# Substitutions in a minibinder against a bacterial nucleoid DNA-binding protein

A phenylalanine stands out among the valines and leucines of this binding site, an oily patch bordered by polar and charged side chains. The target is a bacterial nucleoid DNA-binding protein from Mycoplasmopsis synoviae, and the binder is a helical protein of 88 residues. All structures and all effects of substitutions are computed, not measured.

Target sequence: MTKTEFIKAVSDKTGLTVGELNRVFDGFVYVLQEQLVAGEKVQLSNLGIFDVATRAERTIKNHFTGKEQVVAAKKVVKYKPSKYLTDVVNE

Starting binder: HSPAYNQLLLDLFSDLMFYLLKSKDISELRNIFRELMAAVEGAKSEEEFVASAERIAKKYENSKNPDVREYVKMMKKFIAEYKKKKAQ

This is the structural model for those sequences.
């Protein structure tokens, strides 16, 4: 299901126009991005939790050459599904 | 926009969509959606939007539709949380 198909499905269920829903959806995504960039957790009830974690810098060793290589620290986006969604797909 | 404001917007619209999808009579909930969208688009500041959201909450607080009354209760909660964060 594409974004366009998803928006149409919501439009059919609510009577809101696809134009209205696209504007809100795009705003939703933009605001979510701003929160994650700021390091803020986003909790959306029946959907789940969006968060950012940092994978620490580490040194790994190549077993064939014996050389060490530094892997830089990196931010990772995490999503924890709600219990509601987990229960729904297992019903 | 501030983190508190961004959270307020996410809470208001995500909860409203939930009520729009579960309720049997959604006419007033659609009106609230359109009024909130107009308020976001027209507001010159976070404070101006919040004033509009409070006016919308008051407009619908005595609705005969229990789902509308519940959503308005949630609106007031989210606005209060915003104000608490901004005062810190």
């Amino acid at each position: 299901m594409t974004k366009t198909e998803f928006i149409k499905a919501v439009s059919d269920k609510t009577g809101l126009t696809v134009g209205e829903l696209n504007r809100v959806f795009d705003g939703f995504v933009y605001v979510l991005q701003e929160q994650l960039v700021a390091g803020e957790k986003v909790q959306l009830s029946n959907l789940g939790i969006f968060d950012v974690a940092t994978r620490a810098e580490r040194t790994i060793k190549n077993h064939f050459t014996g050389k060490e290589q530094v892997v830089a620290a990196k931010k990772v986006v995490k999503y924890k599904p709600s219990k509601y969604l987990t229960d729904v797909v297992n019903e | 926009h501030s983190p508190a404001y961004n959270q307020l917007l996410l809470d208001l619209f995500s909860d409203l969509m939930f009520y729009l999808l579960k309720s049997k009579d959604i006419s007033e909930l659609r009106n609230i959606f359109r009024e909130l969208m107009a308020a976001v688009e027209g507001a010159k500041s976070e404070e101006e939007f919040v004033a509009s959201a409070e006016r919308i909450a008051k407009k619908y607080e005595n609705s005969k539709n229990p789902d509308v009354r519940e959503y308005v209760k949630m609106m007031k909660k989210f606005i209060a949380e915003y104000k608490k964060k901004k005062a810190q």

Every substitution is in the binder. Each mutant is compared with the parent sequence, the best design up to that point.

## Leu21Met

What does methionine do at position 21 in helix 1?

Result: Predicted binding is essentially unchanged, and the parent sequence stays. Leucine rests against target Lys13 and Thr14, while methionine keeps only Lys13. Either hydrophobic side chain seems adequate here.

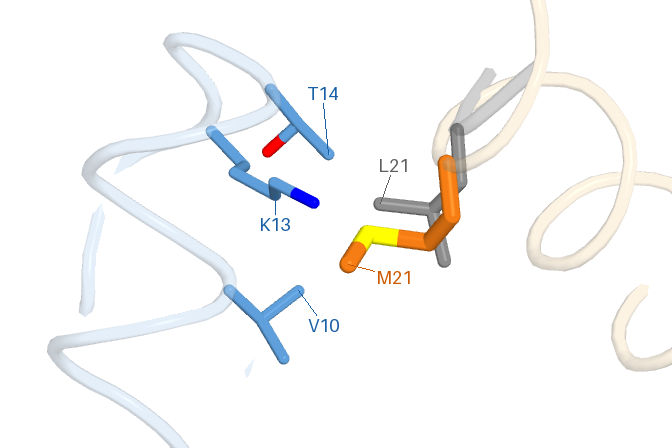
Leu21Met beside target Val10, Lys13 and Thr14, with the old side chain gray, the new one orange and target residues blue. Here and below, any dashes link polar atoms that lie close in one sampled model; the description keeps to bonds found in a majority of the models.

## Leu20Phe

How does an aromatic ring fare at position 20 in helix 1?

Result: Leu20Phe is predicted to diminish binding. Leucine only grazes target Thr14 and Leu16, and the mutant cannot be placed reliably on the target. The ring may crowd its neighbours.

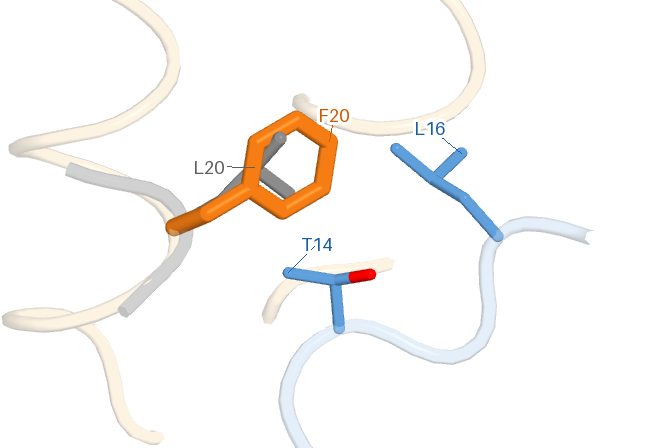
Leu20Phe with target Thr14 and Leu16.

## Asn6Arg

What follows when arginine replaces Asn6 in helix 1?

Result: The substitution is predicted to diminish binding. Asparagine lies against target Val31 and Gln35 and hydrogen-bonds to Glu34. Arginine could in principle pair with that glutamate, but no dependable binding pose emerges, perhaps because it is too long.

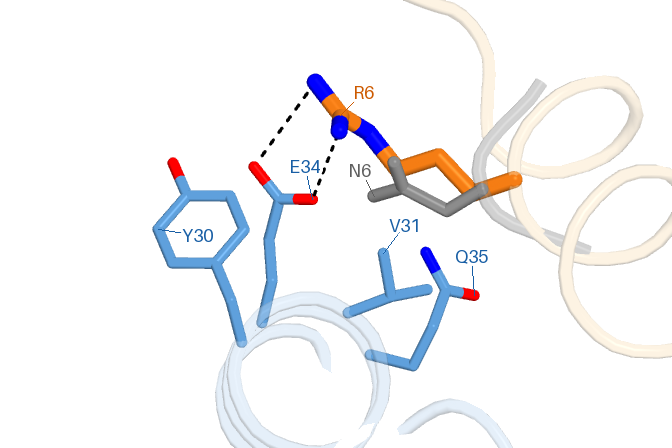
Asn6Arg with target Tyr30, Val31, Glu34 and Gln35.

## Leu20Ala

What about alanine at position 20?

Result: This too is predicted to diminish binding. Leucine's light touch on target Thr14 and Leu16 gives way to an uncertain pose. Since larger and smaller residues both fare worse, leucine's size probably matters, possibly for the binder's own packing.

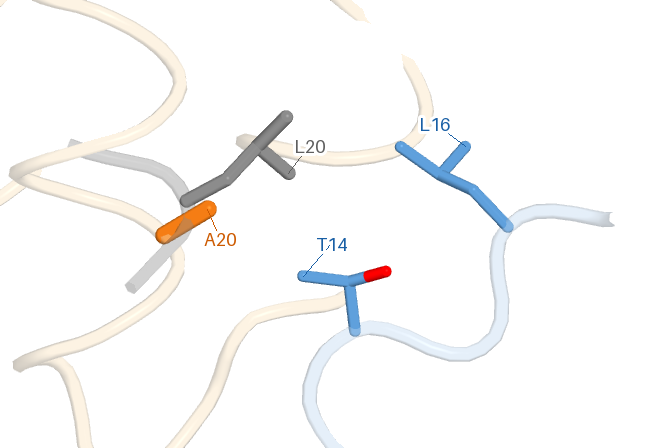
Leu20Ala with target Thr14 and Leu16.

## His1Met and Arg30Ile

What happens with methionine at the N-terminus and isoleucine in helix 2?

Result: Together they are predicted to diminish binding sharply, leaving no trustworthy pose. His1 merely brushes target Glu34, whereas Arg30 hydrogen-bonds to the backbone of target Thr14 and leans on Gly15 and Leu16. Isoleucine's side chain cannot make that bond, a plausible cause, though neither substitution is tested alone.

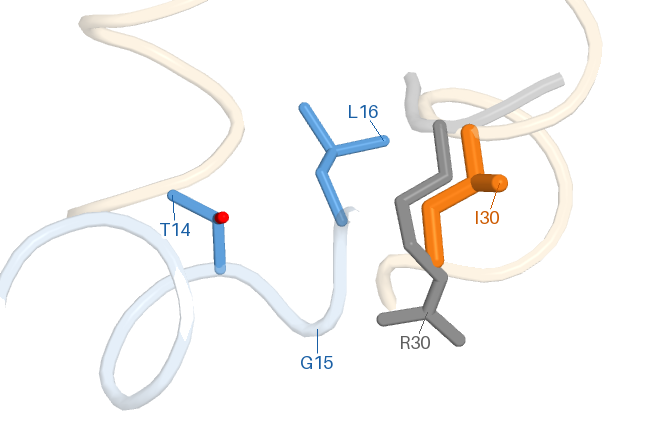
Arg30Ile with target Thr14, Gly15 and Leu16.

## Phe13Leu and Glu41Gly

How do leucine in helix 1 and glycine in helix 2 combine?

Result: The pair is predicted to diminish binding, and the placement becomes unclear. In the parent sequence, Phe13 covers target Val24 and Glu41 forms a salt bridge with target Arg23. Leucine offers less surface, while glycine removes the charge and can loosen a helix. Either could be responsible.

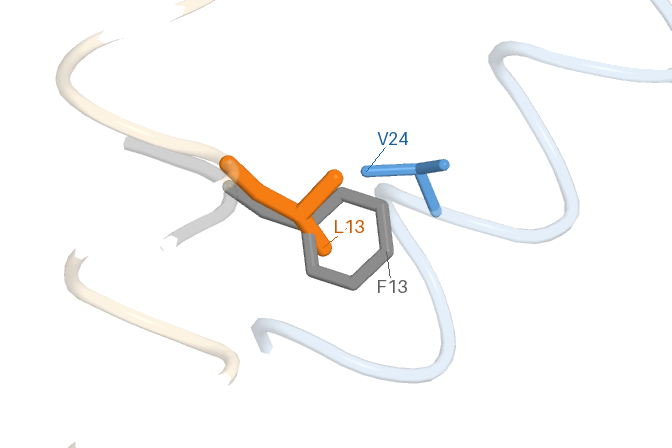
Phe13Leu with target Val24.

## Phe18Ser and Ile26Trp

What comes of serine in helix 1 with tryptophan in the following loop?

Result: A steep fall in binding is predicted. Phe18 skims target Asn46, and Ile26 sits against target Thr14; the mutant has no well-defined pose. Lost aromatic surface, added loop bulk or both may be the cause.

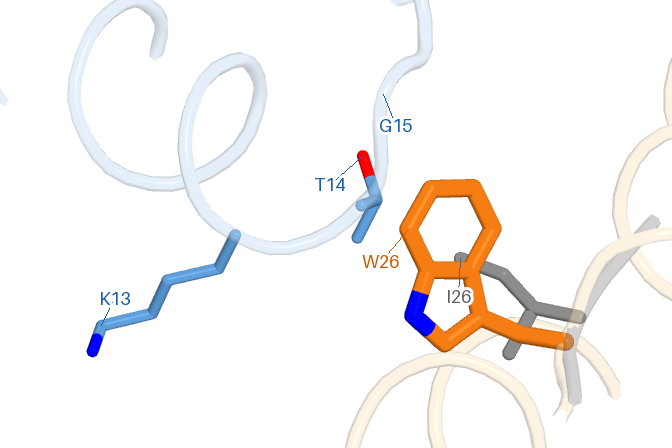
Ile26Trp with target Lys13, Thr14 and Gly15.

## Asn6Leu and Leu10Ala

What do these two substitutions in helix 1 do together?

Result: They are predicted to diminish binding, with the pose left in doubt. Leucine cannot reproduce Asn6's hydrogen bond to target Glu34, and alanine is probably too short to match Leu10's packing against target Phe28 and Val31. Their effects cannot be separated.

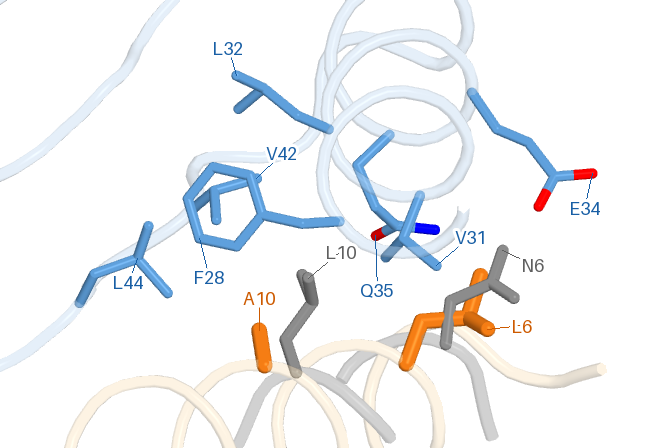
Asn6Leu and Leu10Ala with target Phe28, Val31, Leu32, Glu34, Gln35, Val42 and Leu44.

## Leu20Arg

How does a positive charge fare at position 20?

Result: Leu20Arg is predicted to diminish binding greatly. No reliable pose remains, and leucine's faint contacts with target Thr14 and Leu16 hardly explain so large an effect. Taken with phenylalanine and alanine, this suggests a snug, nonpolar setting.

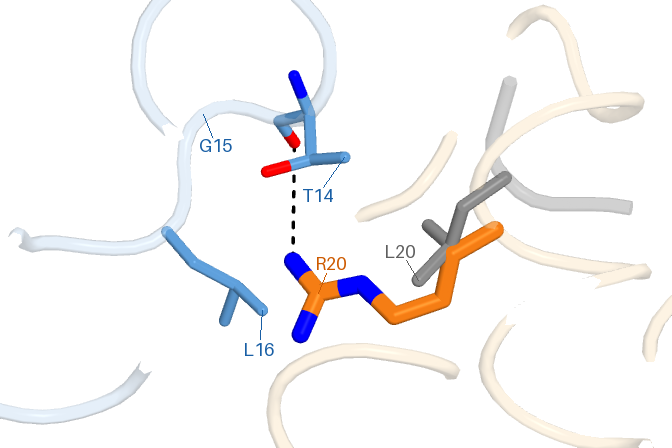
Leu20Arg with target Thr14, Gly15 and Leu16.

## Gln7Glu

What does glutamate do in place of Gln7 in helix 1?

Result: Weaker binding is predicted, and the pose is unresolved. Glutamine lightly touches target Gln35, Lys41, Val42 and Gln43. Glutamate has nearly the same shape, so the added charge or the lost hydrogen-bond donor is the likely reason.

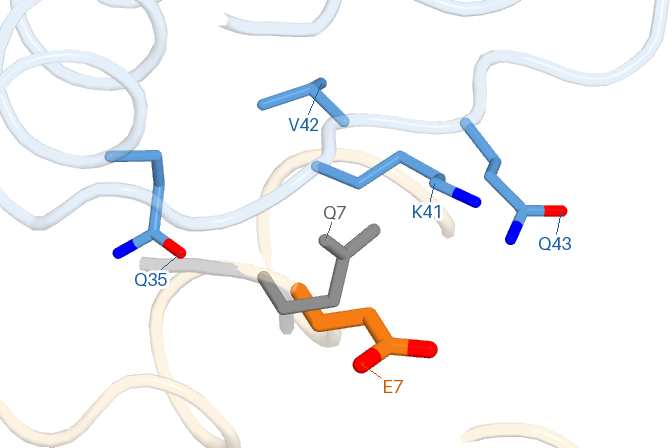
Gln7Glu with target Gln35, Lys41, Val42 and Gln43.

## Arg34His

What changes when histidine replaces Arg34 in helix 2?

Result: Arg34His is predicted to diminish binding. Arginine lies along target Glu20 and forms a salt bridge with it. Histidine, shorter and mostly neutral, is unlikely to keep that pairing, and the mutant's placement is uncertain.

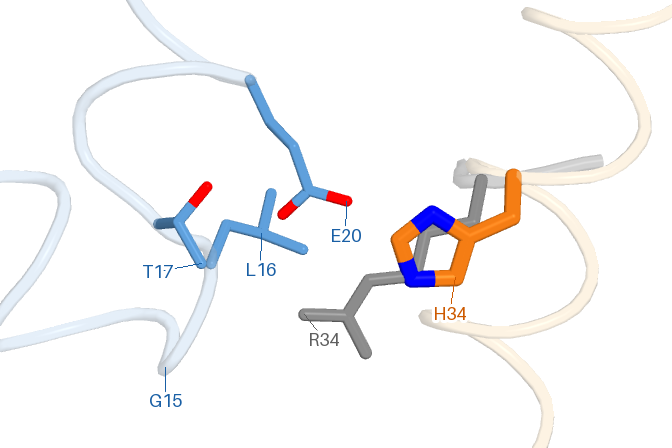
Arg34His with target Gly15, Leu16, Thr17 and Glu20.

## Phe13Asp

What about aspartate at position 13?

Result: The prediction is for severely diminished binding, with no credible pose. Phenylalanine gives target Val24 a nonpolar partner. Aspartate would shrink that surface and bring a charge against it, probably a costly exchange.

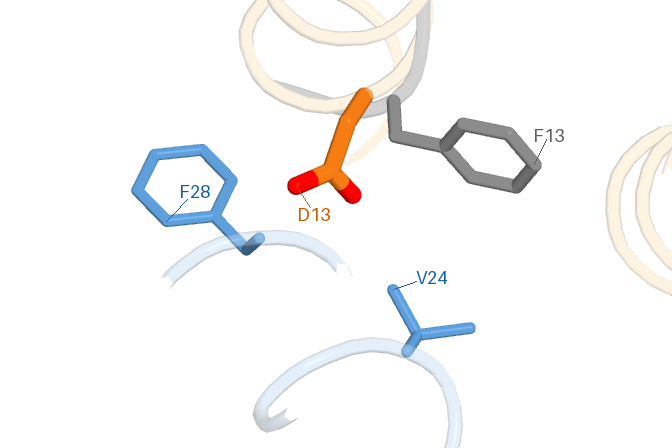
Phe13Asp, laid onto the parent sequence's pose, with target Val24 and Phe28.

## Leu10Tyr and Glu41Tyr

How does the binder respond to tyrosine at both positions?

Result: This mutant is predicted to diminish binding drastically and cannot be positioned with confidence. Tyrosine may be too bulky where Leu10 meets target Phe28 and Val31, and it lacks the charge that pairs Glu41 with target Arg23. Each substitution's share is unknown.

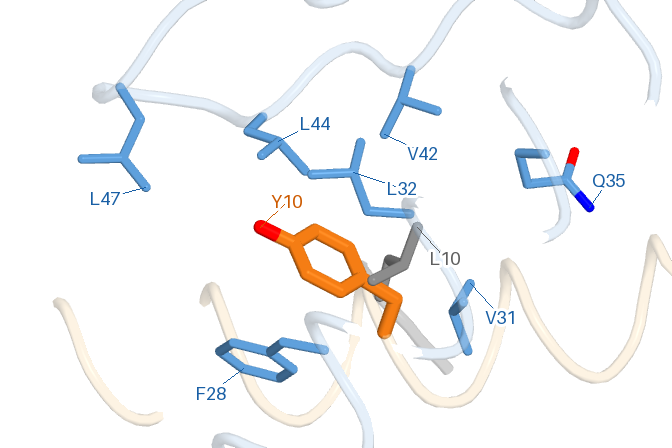
Leu10Tyr with target Phe28, Val31, Leu32, Gln35, Val42, Leu44 and Leu47.

## Glu70Met and Met74Lys

What is the effect of two substitutions in helix 4?

Result: They are predicted to boost binding, and this mutant becomes the parent sequence. Neither position touches the target steadily, before or after, so contacts do not explain the gain. The pair makes the binder more positive and might alter its helix packing, but neither can be credited alone.

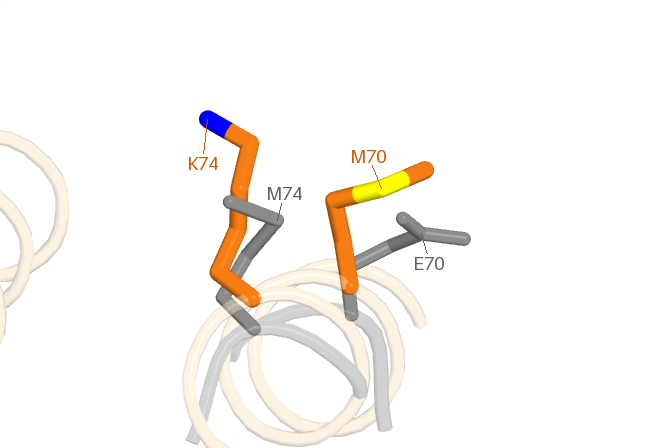
Glu70Met and Met74Lys, with no target residue close enough to draw.

## Phe78Asn

What does asparagine do at position 78, also in helix 4?

Result: Phe78Asn is predicted to diminish binding. Neither residue has a lasting target contact. Elsewhere, binder Phe13 gains contact with target Phe28, while binder Met37 loses target Glu20. Removing the ring may shift the binder's helices.

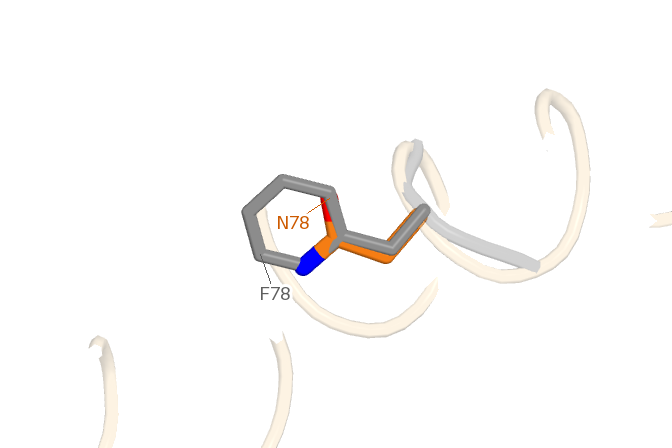
Phe78Asn, with no target residue close enough to draw.

## Asp11Ser

How does serine fare in place of Asp11 in helix 1?

Result: Asp11Ser is predicted to boost binding greatly and is carried into the parent sequence. Aspartate grazes target Gln43; serine grazes both Gln43 and Leu44. Binder Phe18 now rests on target Tyr84, while binder Met37 loses target Arg23. A smaller, neutral residue may let helix 1 settle better against the target's strand.

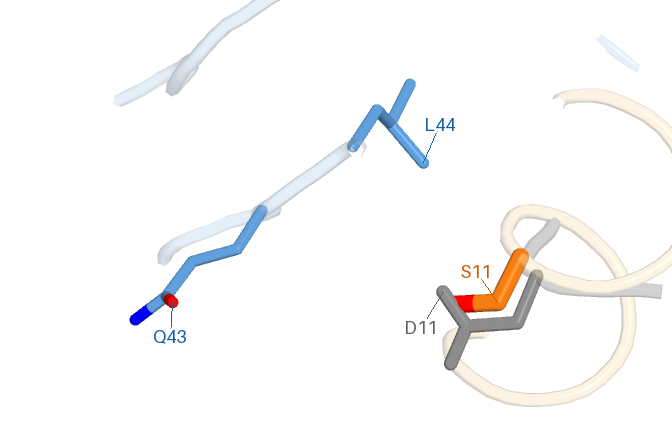
Asp11Ser with target Gln43 and Leu44.

## Asp15Ser

What does the same exchange do one helical turn later?

Result: Here it is predicted to diminish binding, so the parent sequence stays. Aspartate lightly touches target Ser45 and Asn46, whereas serine keeps no steady contact. The longer side chain may supply a useful polar interaction with this loop.

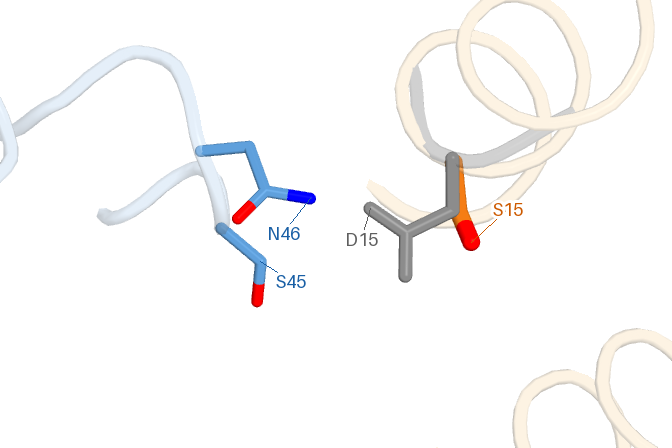
Asp15Ser with target Ser45 and Asn46.

## The final design

The best design carries Asp11Ser, Glu70Met and Met74Lys. It has a confidently modelled interface and is predicted to bind far better than the starting binder.

Final binder: HSPAYNQLLLSLFSDLMFYLLKSKDISELRNIFRELMAAVEGAKSEEEFVASAERIAKKYENSKNPDVRMYVKKMKKFIAEYKKKKAQ

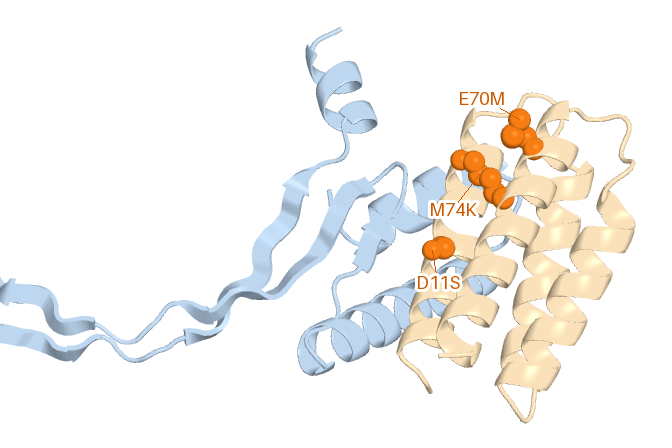
The final complex, with the target pale blue, the binder pale orange and side chains that differ from the start as orange spheres.

## What this target wants from a binder

The predictions favor a hydrophobic centre. Binder Leu10 meets target Phe28, Val31, Leu32 and Val42, while binder Phe13, Phe33 and Met37 cover target Val24. Binder Phe18 lies against target Asn46 and Tyr84, and binder Ile26 against target Thr14. Leucine is preferred at binder position 20, and leucine or methionine serves at 21.

Around this centre, they favor matched polar partners. Binder Arg34 and Glu41 pair with target Glu20 and Arg23, respectively. Binder Asn6 hydrogen-bonds to target Glu34, and binder Gln7 and Arg30 to the backbone of target Gln43 and Thr14. Support for positions 10, 18, 26, 30 and 41 comes only from contacts and paired substitutions, and positions 33 and 37 are untested.

Small, neutral serine is favored at binder position 11, but aspartate at 15. Away from the interface, the predictions favor keeping Phe78 and the Met70 and Lys74 pair. They argue against negative charge at binder positions 7, 11 and 13, arginine at 6 or 20, a much larger or smaller residue at 20, and histidine at 34.